Side-chain substitutions in a minibinder designed against TsaE

The target, tRNA threonylcarbamoyladenosine biosynthesis protein TsaE from Alphaproteobacteria: MTTNLPLPFCHDLADEAATIAFGRGIAALLRPGDVVALWGDLGAGKSCLARAIIMARKPEENEAPSPTFTLVQTYGDIWHFDLYRIREADEIYELGWDEAREDGILLIEWPDRLGTLLPENRLDITLTFPSPDRPDRRMICLTASPAWLDRWSAFRALVP

The starting binder, 84 residues long: SEILEEFYRRIEALKKFAENRKLGRLLKLLDRVQKRYRRVAEEAKSEEDYEEGLEEALFRIEFGLKVVEEKAKKVLEEEKKAAQ

This is the structural model for those sequences.
């Protein structure tokens, strides 16, 4: 029996508009205190997905670029981290990690840079390129810790 | 510049606050902010070095100061509770 674990799933995203639409669906299901780790190579769509989530929850925002050089940007209770350039994991505390973890919704690009600081209770979203022949397509895969089980049917329903 | 002078004053005030209370973790965090401030202040003396990424560096200093200030505010709130 596997009733205690969210069953992982994947979905084909035909293009950028599909990534944005999926991000809006994710945004509706997030709660204060959630940690969302965004995995994928450079250009896989992590920033596009993060932007879609941010703008869906904060429609007054005209833009939400990845904070590539500042490493952090906030939008009310949403904390967008882009950790590609982080020098060491402990730098995250200067970026407000403790404050973010209180009640924030954390969107983390390049989460491997946190090592053991990456919370175990999280949603992991992985974006990949399914085929070199279809460069606009992405595969999005969702996995989560057991604490997400009560919402998992809603996340699976994002896939038609 | 005016913003660097403000950063300096905030750093010095927070340093005195944390030192007077022996807040070692807060001092360590403030030291990181202060090192970034010093780099920007030194680079501001050389126009060629500071034009790239200055806006981002100033953002990081202010963001870090706000983080330290929020932590200091929580210490003050706990002190007020203890005094009641």
């Amino acid at each position: 029996m596997t009733t205690n674990l969210p069953l992982p799933f994947c979905h084909d995203l035909a293009d950028e508009a599909a990534t944005i639409a999926f991000g809006r669906g994710i945004a509706a299901l997030l709660r204060p205190g959630d940690v969302v780790a965004l995995w994928g190579d450079l250009g896989a769509g992590k920033s596009c997905l993060a932007r879609a989530i941010i703008m869906a929850r904060k429609p007054e925002e005209n833009e939400a670029p990845s904070p590539t050089f500042t490493l952090v940007q906030t939008y009310g209770d949403i904390w967008h981290f882009d950790l590609y350039r982080i020098r060491e994991a402990d730098e995250i505390y200067e970026l407000g990690w403790d404050e973010a973890r209180e009640d924030g919704i954390l969107l983390i690009e390049w989460p491997d840079r946190l090592g053991t600081l990456l919370p175990e209770n999280r949603l992991d979203i992985t974006l990949t390129f399914p085929s070199p022949d279809r460069p606009d397509r992405r595969m999005i895969c969702l996995t989560a810790s057991p604490a997400w089980l009560d919402r998992w049917s809603a996340f699976r329903a994002l896939v038609p | 510049s005016e913003i660097l002078e403000e950063f300096y004053r905030r750093i010095e005030a927070l340093k005195k606050f944390a030192e007077n209370r022996k807040l070692g973790r807060l001092l360590k965090l403030l030291d990181r902010v202060q090192k970034r401030y010093r780099r920007v202040a030194e680079e501001a003396k050389s126009e060629e070095d500071y034009e790239e990424g200055l806006e981002e560096a100033l953002f990081r200093i202010e963001f870090g100061l706000k983080v330290v200030e929020e932590k200091a505010k929580k210490v003050l709130e706990e002190e007020k509770k203890a005094a009641q």

The site on the target was largely acidic, with Asp90, Glu91, Glu94, Asp98, Glu99 and Glu102 in helices. Alongside lay Tyr93, Leu95, the strand residues Val72, Thr74 and Trp79, and the loop residues Thr70 and Arg87. The binder faced this surface with its second and third helices. All structures and binding outcomes here are predictions from modeled interfaces, not measurements. Each round altered the best design so far, called the template, and was compared with it.

Round 1 tried F63L in the binder's third helix, where Phe63 rested against the target's Val72, Thr74, Trp79 and Leu95. The substitution was predicted to destabilize the complex greatly, and no reliable binding arrangement emerged. Leucine is hydrophobic too, but it probably could not cover this patch as a broad, flat ring did.

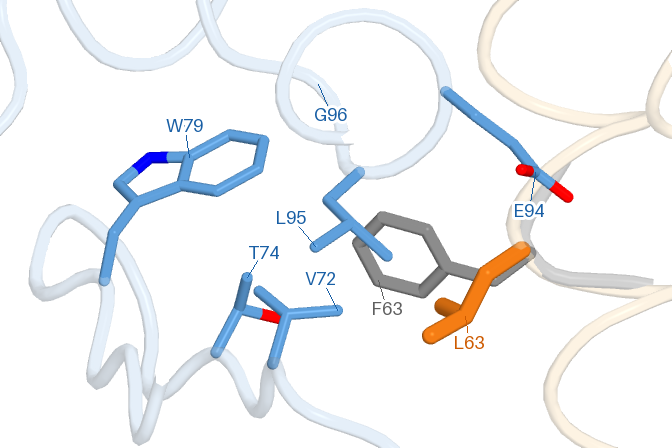
F63L near the target's Val72, Thr74, Trp79 and Leu95, with the old side chain gray, the new one orange and target residues blue. The close-ups each come from a single predicted structure, whose polar contacts are dashed; only those that persist from model to model count as bonds in the text.

Round 2 introduced E70K on the same helix, replacing a glutamate with no consistent target contact. This was expected to enhance affinity greatly, and the variant became the template. Lys70 lay against the target's Glu99, and the binder's Arg39 no longer sat close to the target's like-charged Arg87. Trading a negative charge for a positive one plausibly suited the acidic surface, although no new salt bridge appeared.

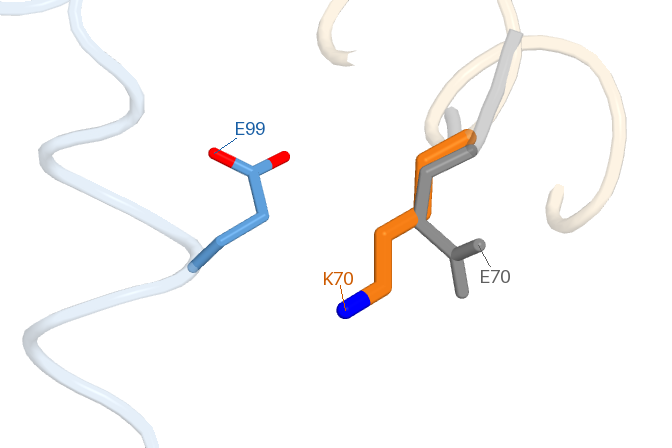
E70K beside the target's Glu99.

Round 3 combined L4A, F7N, G64A and K71R. Leu4 and Phe7, in the first helix, had no lasting target contacts. In the third helix, Gly64 grazed the target's Glu94, and Lys71 formed salt bridges with its Asp98 and Glu99. The set was predicted to stabilize the complex, and all four substitutions entered the template.

The binder shifted on the target. Arg71 packed against the target's Glu99 and bridged to Glu99 and Asp103, while the other three new residues made no steady contact. The binder's Arg25 now reached the target's Asp98 and Glu99, forming a salt bridge with the latter. In exchange, binder residues Leu29, Arg32 and Arg36 lost their respective contacts with the target's Tyr93, Glu88 and Glu91. Closer engagement of the acidic cluster around Glu99 may explain the gain, but no single substitution could be credited.

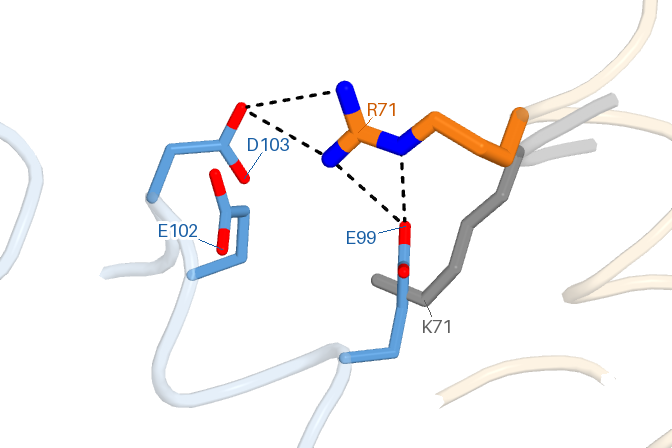
K71R with the target's Glu99, Glu102 and Asp103, the old binder laid onto the new pose.

Round 4 tested R32Q in the second helix. In the shifted template, Arg32 paired with the target's Asp90 and leaned on Tyr93. A large reduction in affinity was expected, and the variant found no dependable pose. Glutamine can hydrogen bond, but it is shorter and neutral, so losing the ion pair was the likely cause.

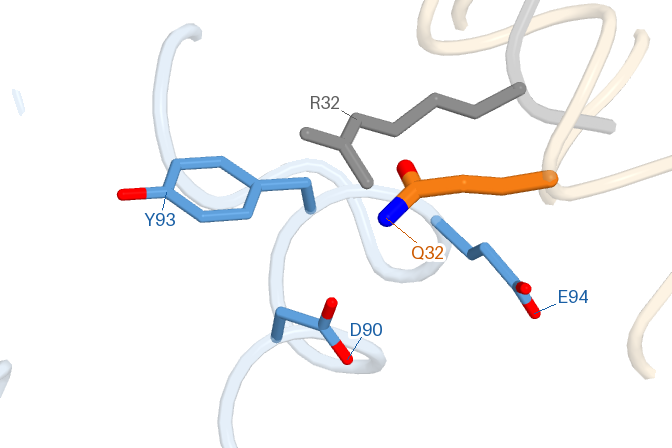
R32Q near the target's Asp90, Tyr93 and Glu94.

Round 5 brought together S1N, R38E, E42I and K70E. Of the old residues, only Lys70 held a steady contact, by now a hydrogen bond to the backbone of the target's Gly76. Predicted affinity was essentially unchanged, and the template was kept. None of the new residues engaged the target, though the binder's Arg36 regained its salt bridge with the target's Glu91. Undoing E70K thus carried no evident cost in this setting. Perhaps the lysine mattered less after the shift, or the other changes offset its loss.

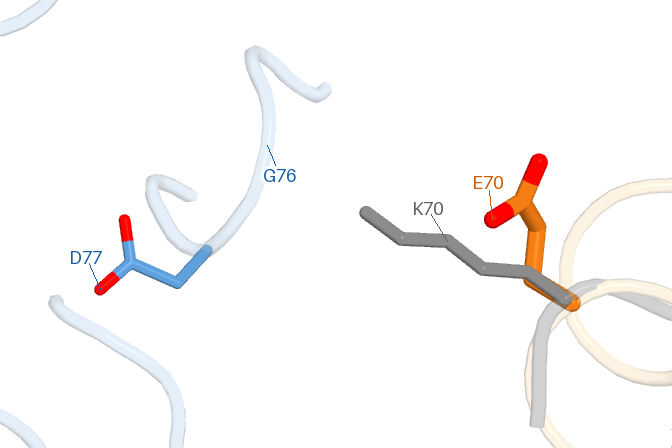
K70E beside the target's Gly76 and Asp77.

Round 6 made R25E, V33A, R36D and R60E. In the second helix, Arg25 bridged to the target's Glu99 and Glu102, Val33 brushed Glu94, and Arg36 bridged to Glu94. From the third helix, Arg60 paired with the target's Glu91 and Glu94 and packed against Leu95. Both Arg36 and Arg60 also lay near the target's Arg87. The combination was predicted to destabilize the complex severely, leaving no credible pose. Three charge reversals facing glutamates presumably turned attraction into repulsion, outweighing any relief near Arg87.

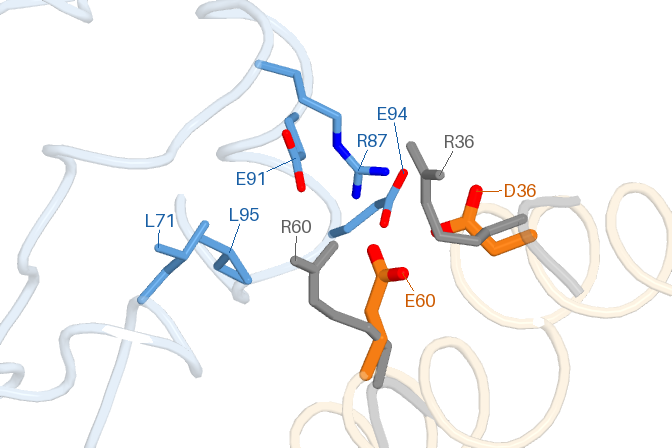
R60E and R36D near the target's Arg87, Glu91, Glu94 and Leu95.

In round 7 the substitutions were L29F, R36N, E56W and R71K. Leu29 sat against the target's Glu94 and Gly96, and Glu56 paired with its Arg87 while lying close to the like-charged Glu91. Arg36 and Arg71 held their bridges to the acidic surface. Affinity was expected to fall sharply, and the model could not place the binder with confidence. Two larger aromatic side chains may have crowded the interface just as the ion pairs at binder positions 36 and 56 were removed.

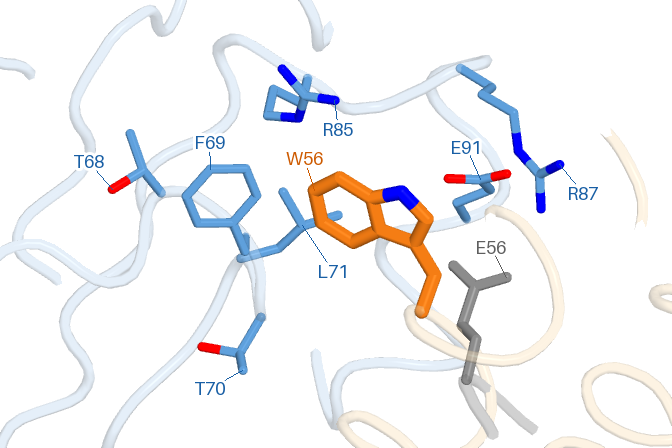
E56W near the target's Phe69, Thr70, Arg87 and Glu91.

Round 8 applied R32V, R36Q, F59Q and K70H. The two arginines had bridged to the target's Asp90 and Glu94, Phe59 had rested on its Thr70, and Lys70 had bonded to its Gly76 backbone. The prediction was a strongly destabilized complex without a settled pose. Loss of the Arg32 charge may have been enough, given round 4, so the result said little about the other three positions.

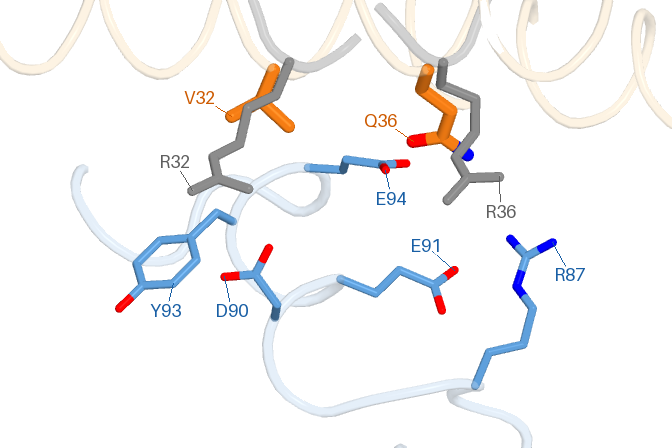
R36Q and R32V near the target's Asp90, Glu91, Tyr93 and Glu94.

Round 9 grouped K28A, F59Y, R60A and F63M. Lys28 only skimmed the target's Asp98, Phe59 touched Thr70, Arg60 linked Glu91 and Glu94, and Phe63 covered the patch around Trp79. Together these were expected to reduce affinity heavily, and no trustworthy pose was found. Alanine could make neither of Arg60's salt bridges, and flexible methionine was probably a poor stand-in for a rigid ring, though their effects could not be separated.

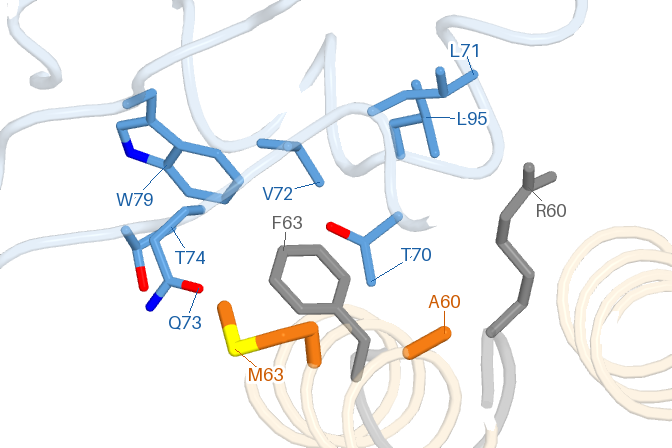
F63M and R60A near the target's Val72, Thr74, Trp79 and Leu95.

Round 10 made the single substitution V67A. Val67, one helical turn from Phe63, nestled against the target's Trp79 and Glu99. The complex was predicted to be far less stable, with the binder's placement uncertain. Removing two methyl groups likely left a gap beside the tryptophan.

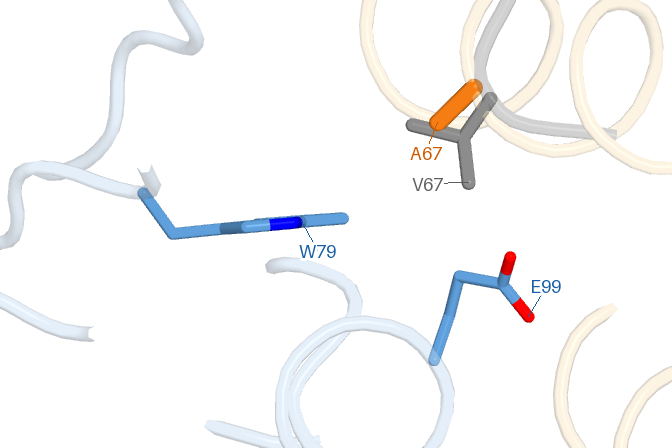
V67A beside the target's Trp79 and Glu99.

Round 11 combined R32H, R60K, F63Y and R71T. The three arginines had paired with the target's Asp90, Glu91, Glu94, Glu99 and Asp103, and Phe63 had occupied the hydrophobic patch. This set was expected to reduce affinity drastically, and it yielded no convincing pose. Histidine and threonine lack arginine's reach and dependable charge, while tyrosine would bring a hydroxyl to a mostly nonpolar spot. Any of these could have contributed.

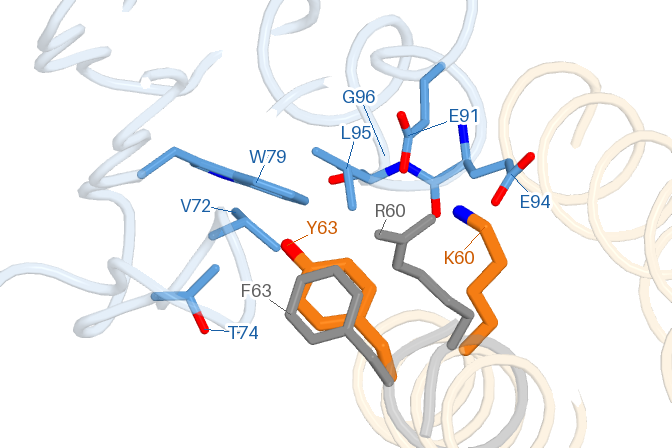
F63Y and R60K near the target's Val72, Trp79, Glu91, Glu94 and Leu95.

Round 12 tried D31G, E56D, F63L and R71L. Asp31 had no regular target contact, whereas Glu56 paired with the target's Arg87, Phe63 lay on Trp79 and its neighbors, and Arg71 bridged to Glu99 and Asp103. Major destabilization was predicted, again without a reliable pose. F63L had done as much alone in round 1. Leucine at position 71 also gave up a charge, and glycine may have loosened the second helix.

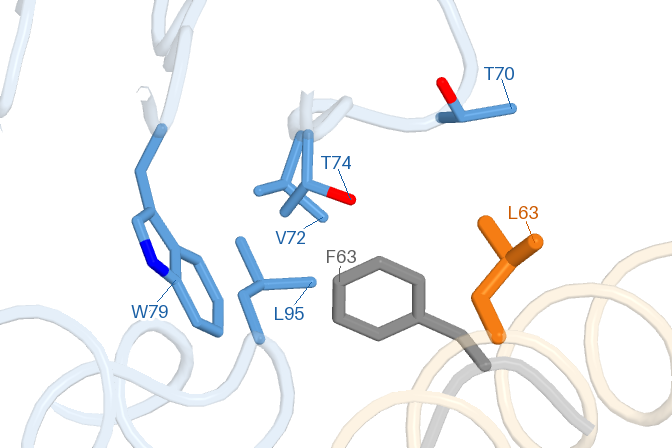
F63L near the target's Thr70, Val72, Thr74, Trp79 and Leu95.

Round 13 consisted of R25D, R32E, F63I and R71S. Arg25 and Arg71 had shared the target's Glu99, Arg32 had held its Asp90, and Phe63 had spanned Val72, Thr74, Trp79 and Leu95. Expected affinity dropped steeply, and the binder had no well-defined position. Two new carboxylates would have faced an already negative surface, probably compounding the loss of the ring and of the Arg71 bridges.

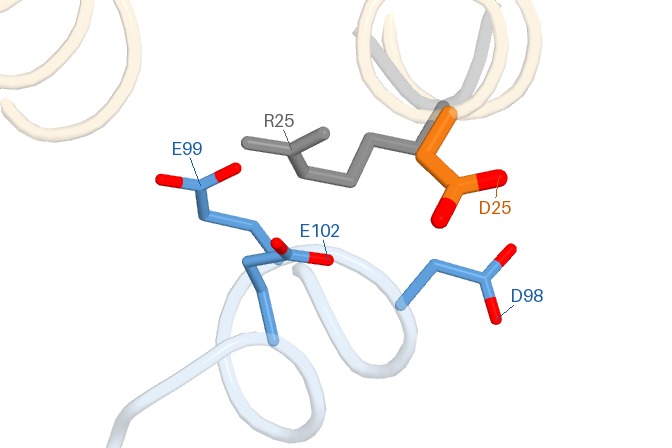
R25D near the target's Asp98, Glu99 and Glu102.

Round 14 introduced R36M, E56M, R60K and R71K. All four old residues formed salt bridges with the target: Arg36 with Glu94, Glu56 with Arg87, Arg60 with Glu91 and Glu94, and Arg71 with Glu99 and Asp103. The variant was predicted to destabilize the complex greatly, although it did retain a pose.

Met36 still packed on the target's Glu94, and Met56 just reached Phe69 and Thr70, but neither could form an ion pair. Lys60 preserved both bridges and the contact with the target's Leu95. Lys71 touched the target's Glu99 but now bridged to Glu102. The binder's Arg39 picked up the target's Glu94, while Arg25 lost its hold on Asp98 and Glu99. The likely lesson was that keeping positive charges at 60 and 71 did not suffice to preserve the wider salt-bridge network.

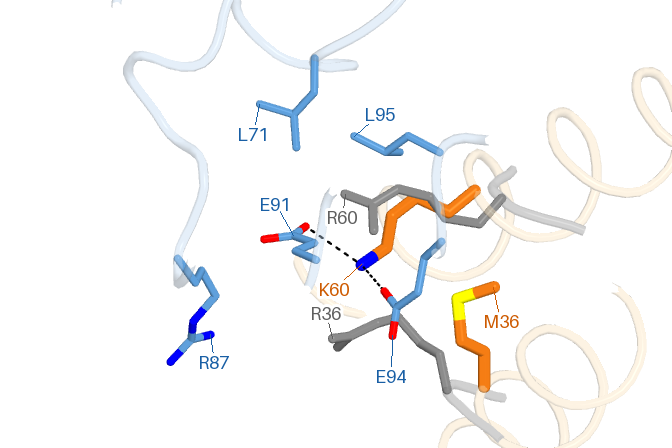
R60K and R36M near the target's Arg87, Glu91, Glu94 and Leu95.

Round 15 returned to F63L alone, now in the current template, where Phe63 still touched the target's Val72, Thr74, Trp79 and Leu95. It was expected to reduce affinity by a wide margin, and no firm pose resulted. The ring apparently mattered as much after the shift as before.

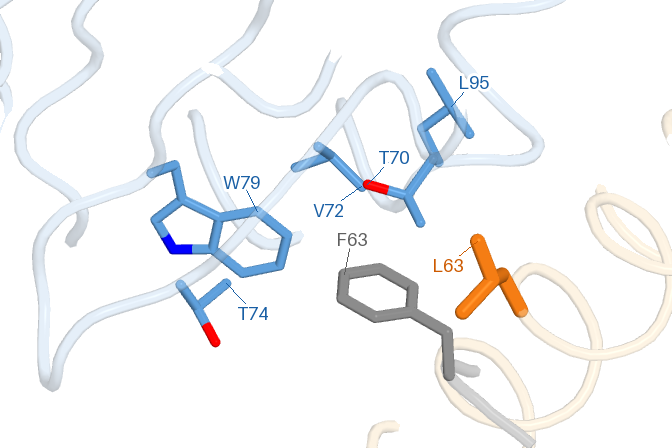
F63L with the target's Val72, Thr74, Trp79 and Leu95.

Round 16 examined R25Y. Arg25 stretched along the target's Asp98, Glu99 and Glu102, bridging to both glutamates. A large loss of stability was predicted, and the binding mode became unclear. Tyrosine offered bulk and a hydrogen bond, but this acidic cluster seemed to need a positive charge.

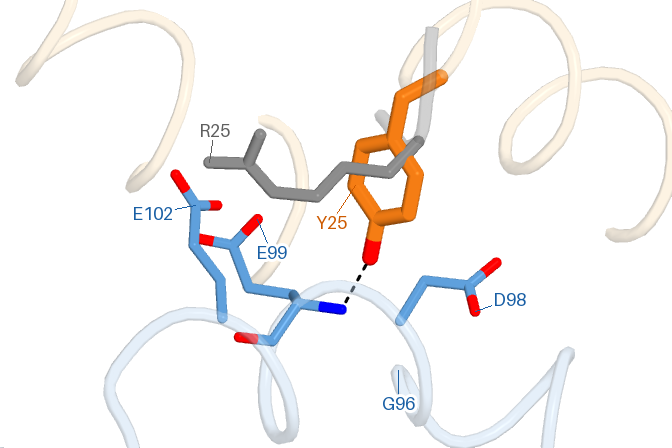
R25Y near the target's Asp98, Glu99 and Glu102.

Round 17 tested V67L, at the valine touching the target's Trp79 and Glu99. The substitution was expected to reduce affinity greatly and gave no secure pose. Since both smaller alanine and larger leucine fared poorly in the models, the space probably called for valine's particular size and branching.

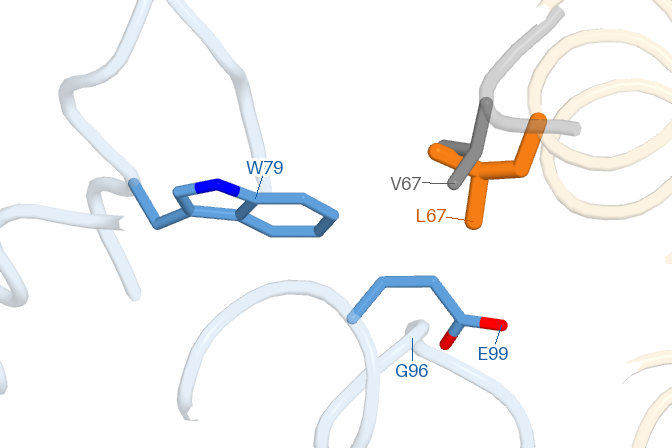
V67L beside the target's Trp79, Gly96 and Glu99.

Round 18 made R60Q, replacing the arginine that joined the target's Glu91 and Glu94 and lay against Leu95, close to Arg87. This was predicted to destabilize the complex strongly, and no pose could be assigned with confidence. Of the replacements tried there, only lysine appeared in a variant that kept a pose, suggesting that the charge helped anchor the binder.

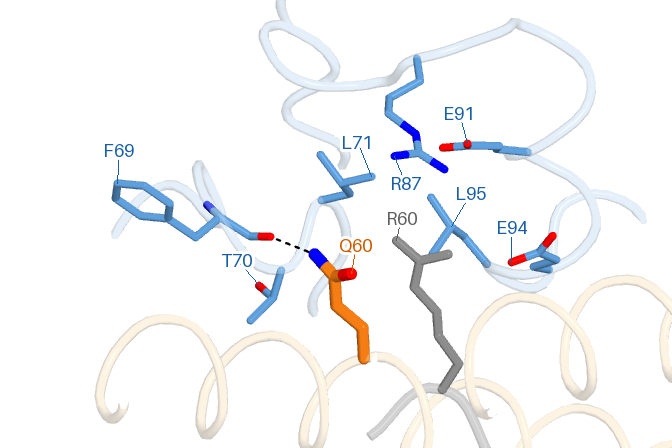
R60Q near the target's Arg87, Glu91, Glu94 and Leu95.

The best design overall was the template from round 3, carrying L4A, F7N, G64A, E70K and K71R. Its interface was modeled with confidence, and its predicted affinity was far above that of the start.

Its sequence: SEIAEENYRRIEALKKFAENRKLGRLLKLLDRVQKRYRRVAEEAKSEEDYEEGLEEALFRIEFALKVVEKRAKKVLEEEKKAAQ

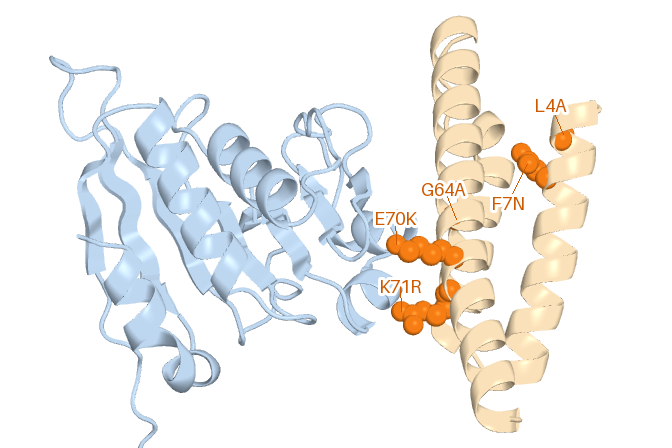
The final complex, with the target pale blue, the binder pale orange and side chains that differ from the start as orange spheres.

Against this target, the predictions favored a closely fitted hydrophobic center flanked by long, positive side chains. At the center, they favored the binder's Phe63 over the target's Val72, Thr74, Trp79 and Leu95, with Val67 beside Trp79. Around it, single substitutions supported three binder arginines: Arg25 at the target's Glu99 and Glu102, Arg32 at Asp90 and Tyr93, and Arg60 at Glu91 and Glu94. The binder's Arg36, Glu56 and Arg71 added salt bridges, and Leu29 and Phe59 added packing, but these were only ever changed in groups. Lys70 helped early and later seemed dispensable. The predictions argued against replacing the ring at 63, resizing the side chain at 67, or putting neutral or acidic residues in place of the arginines that faced the target's carboxylates.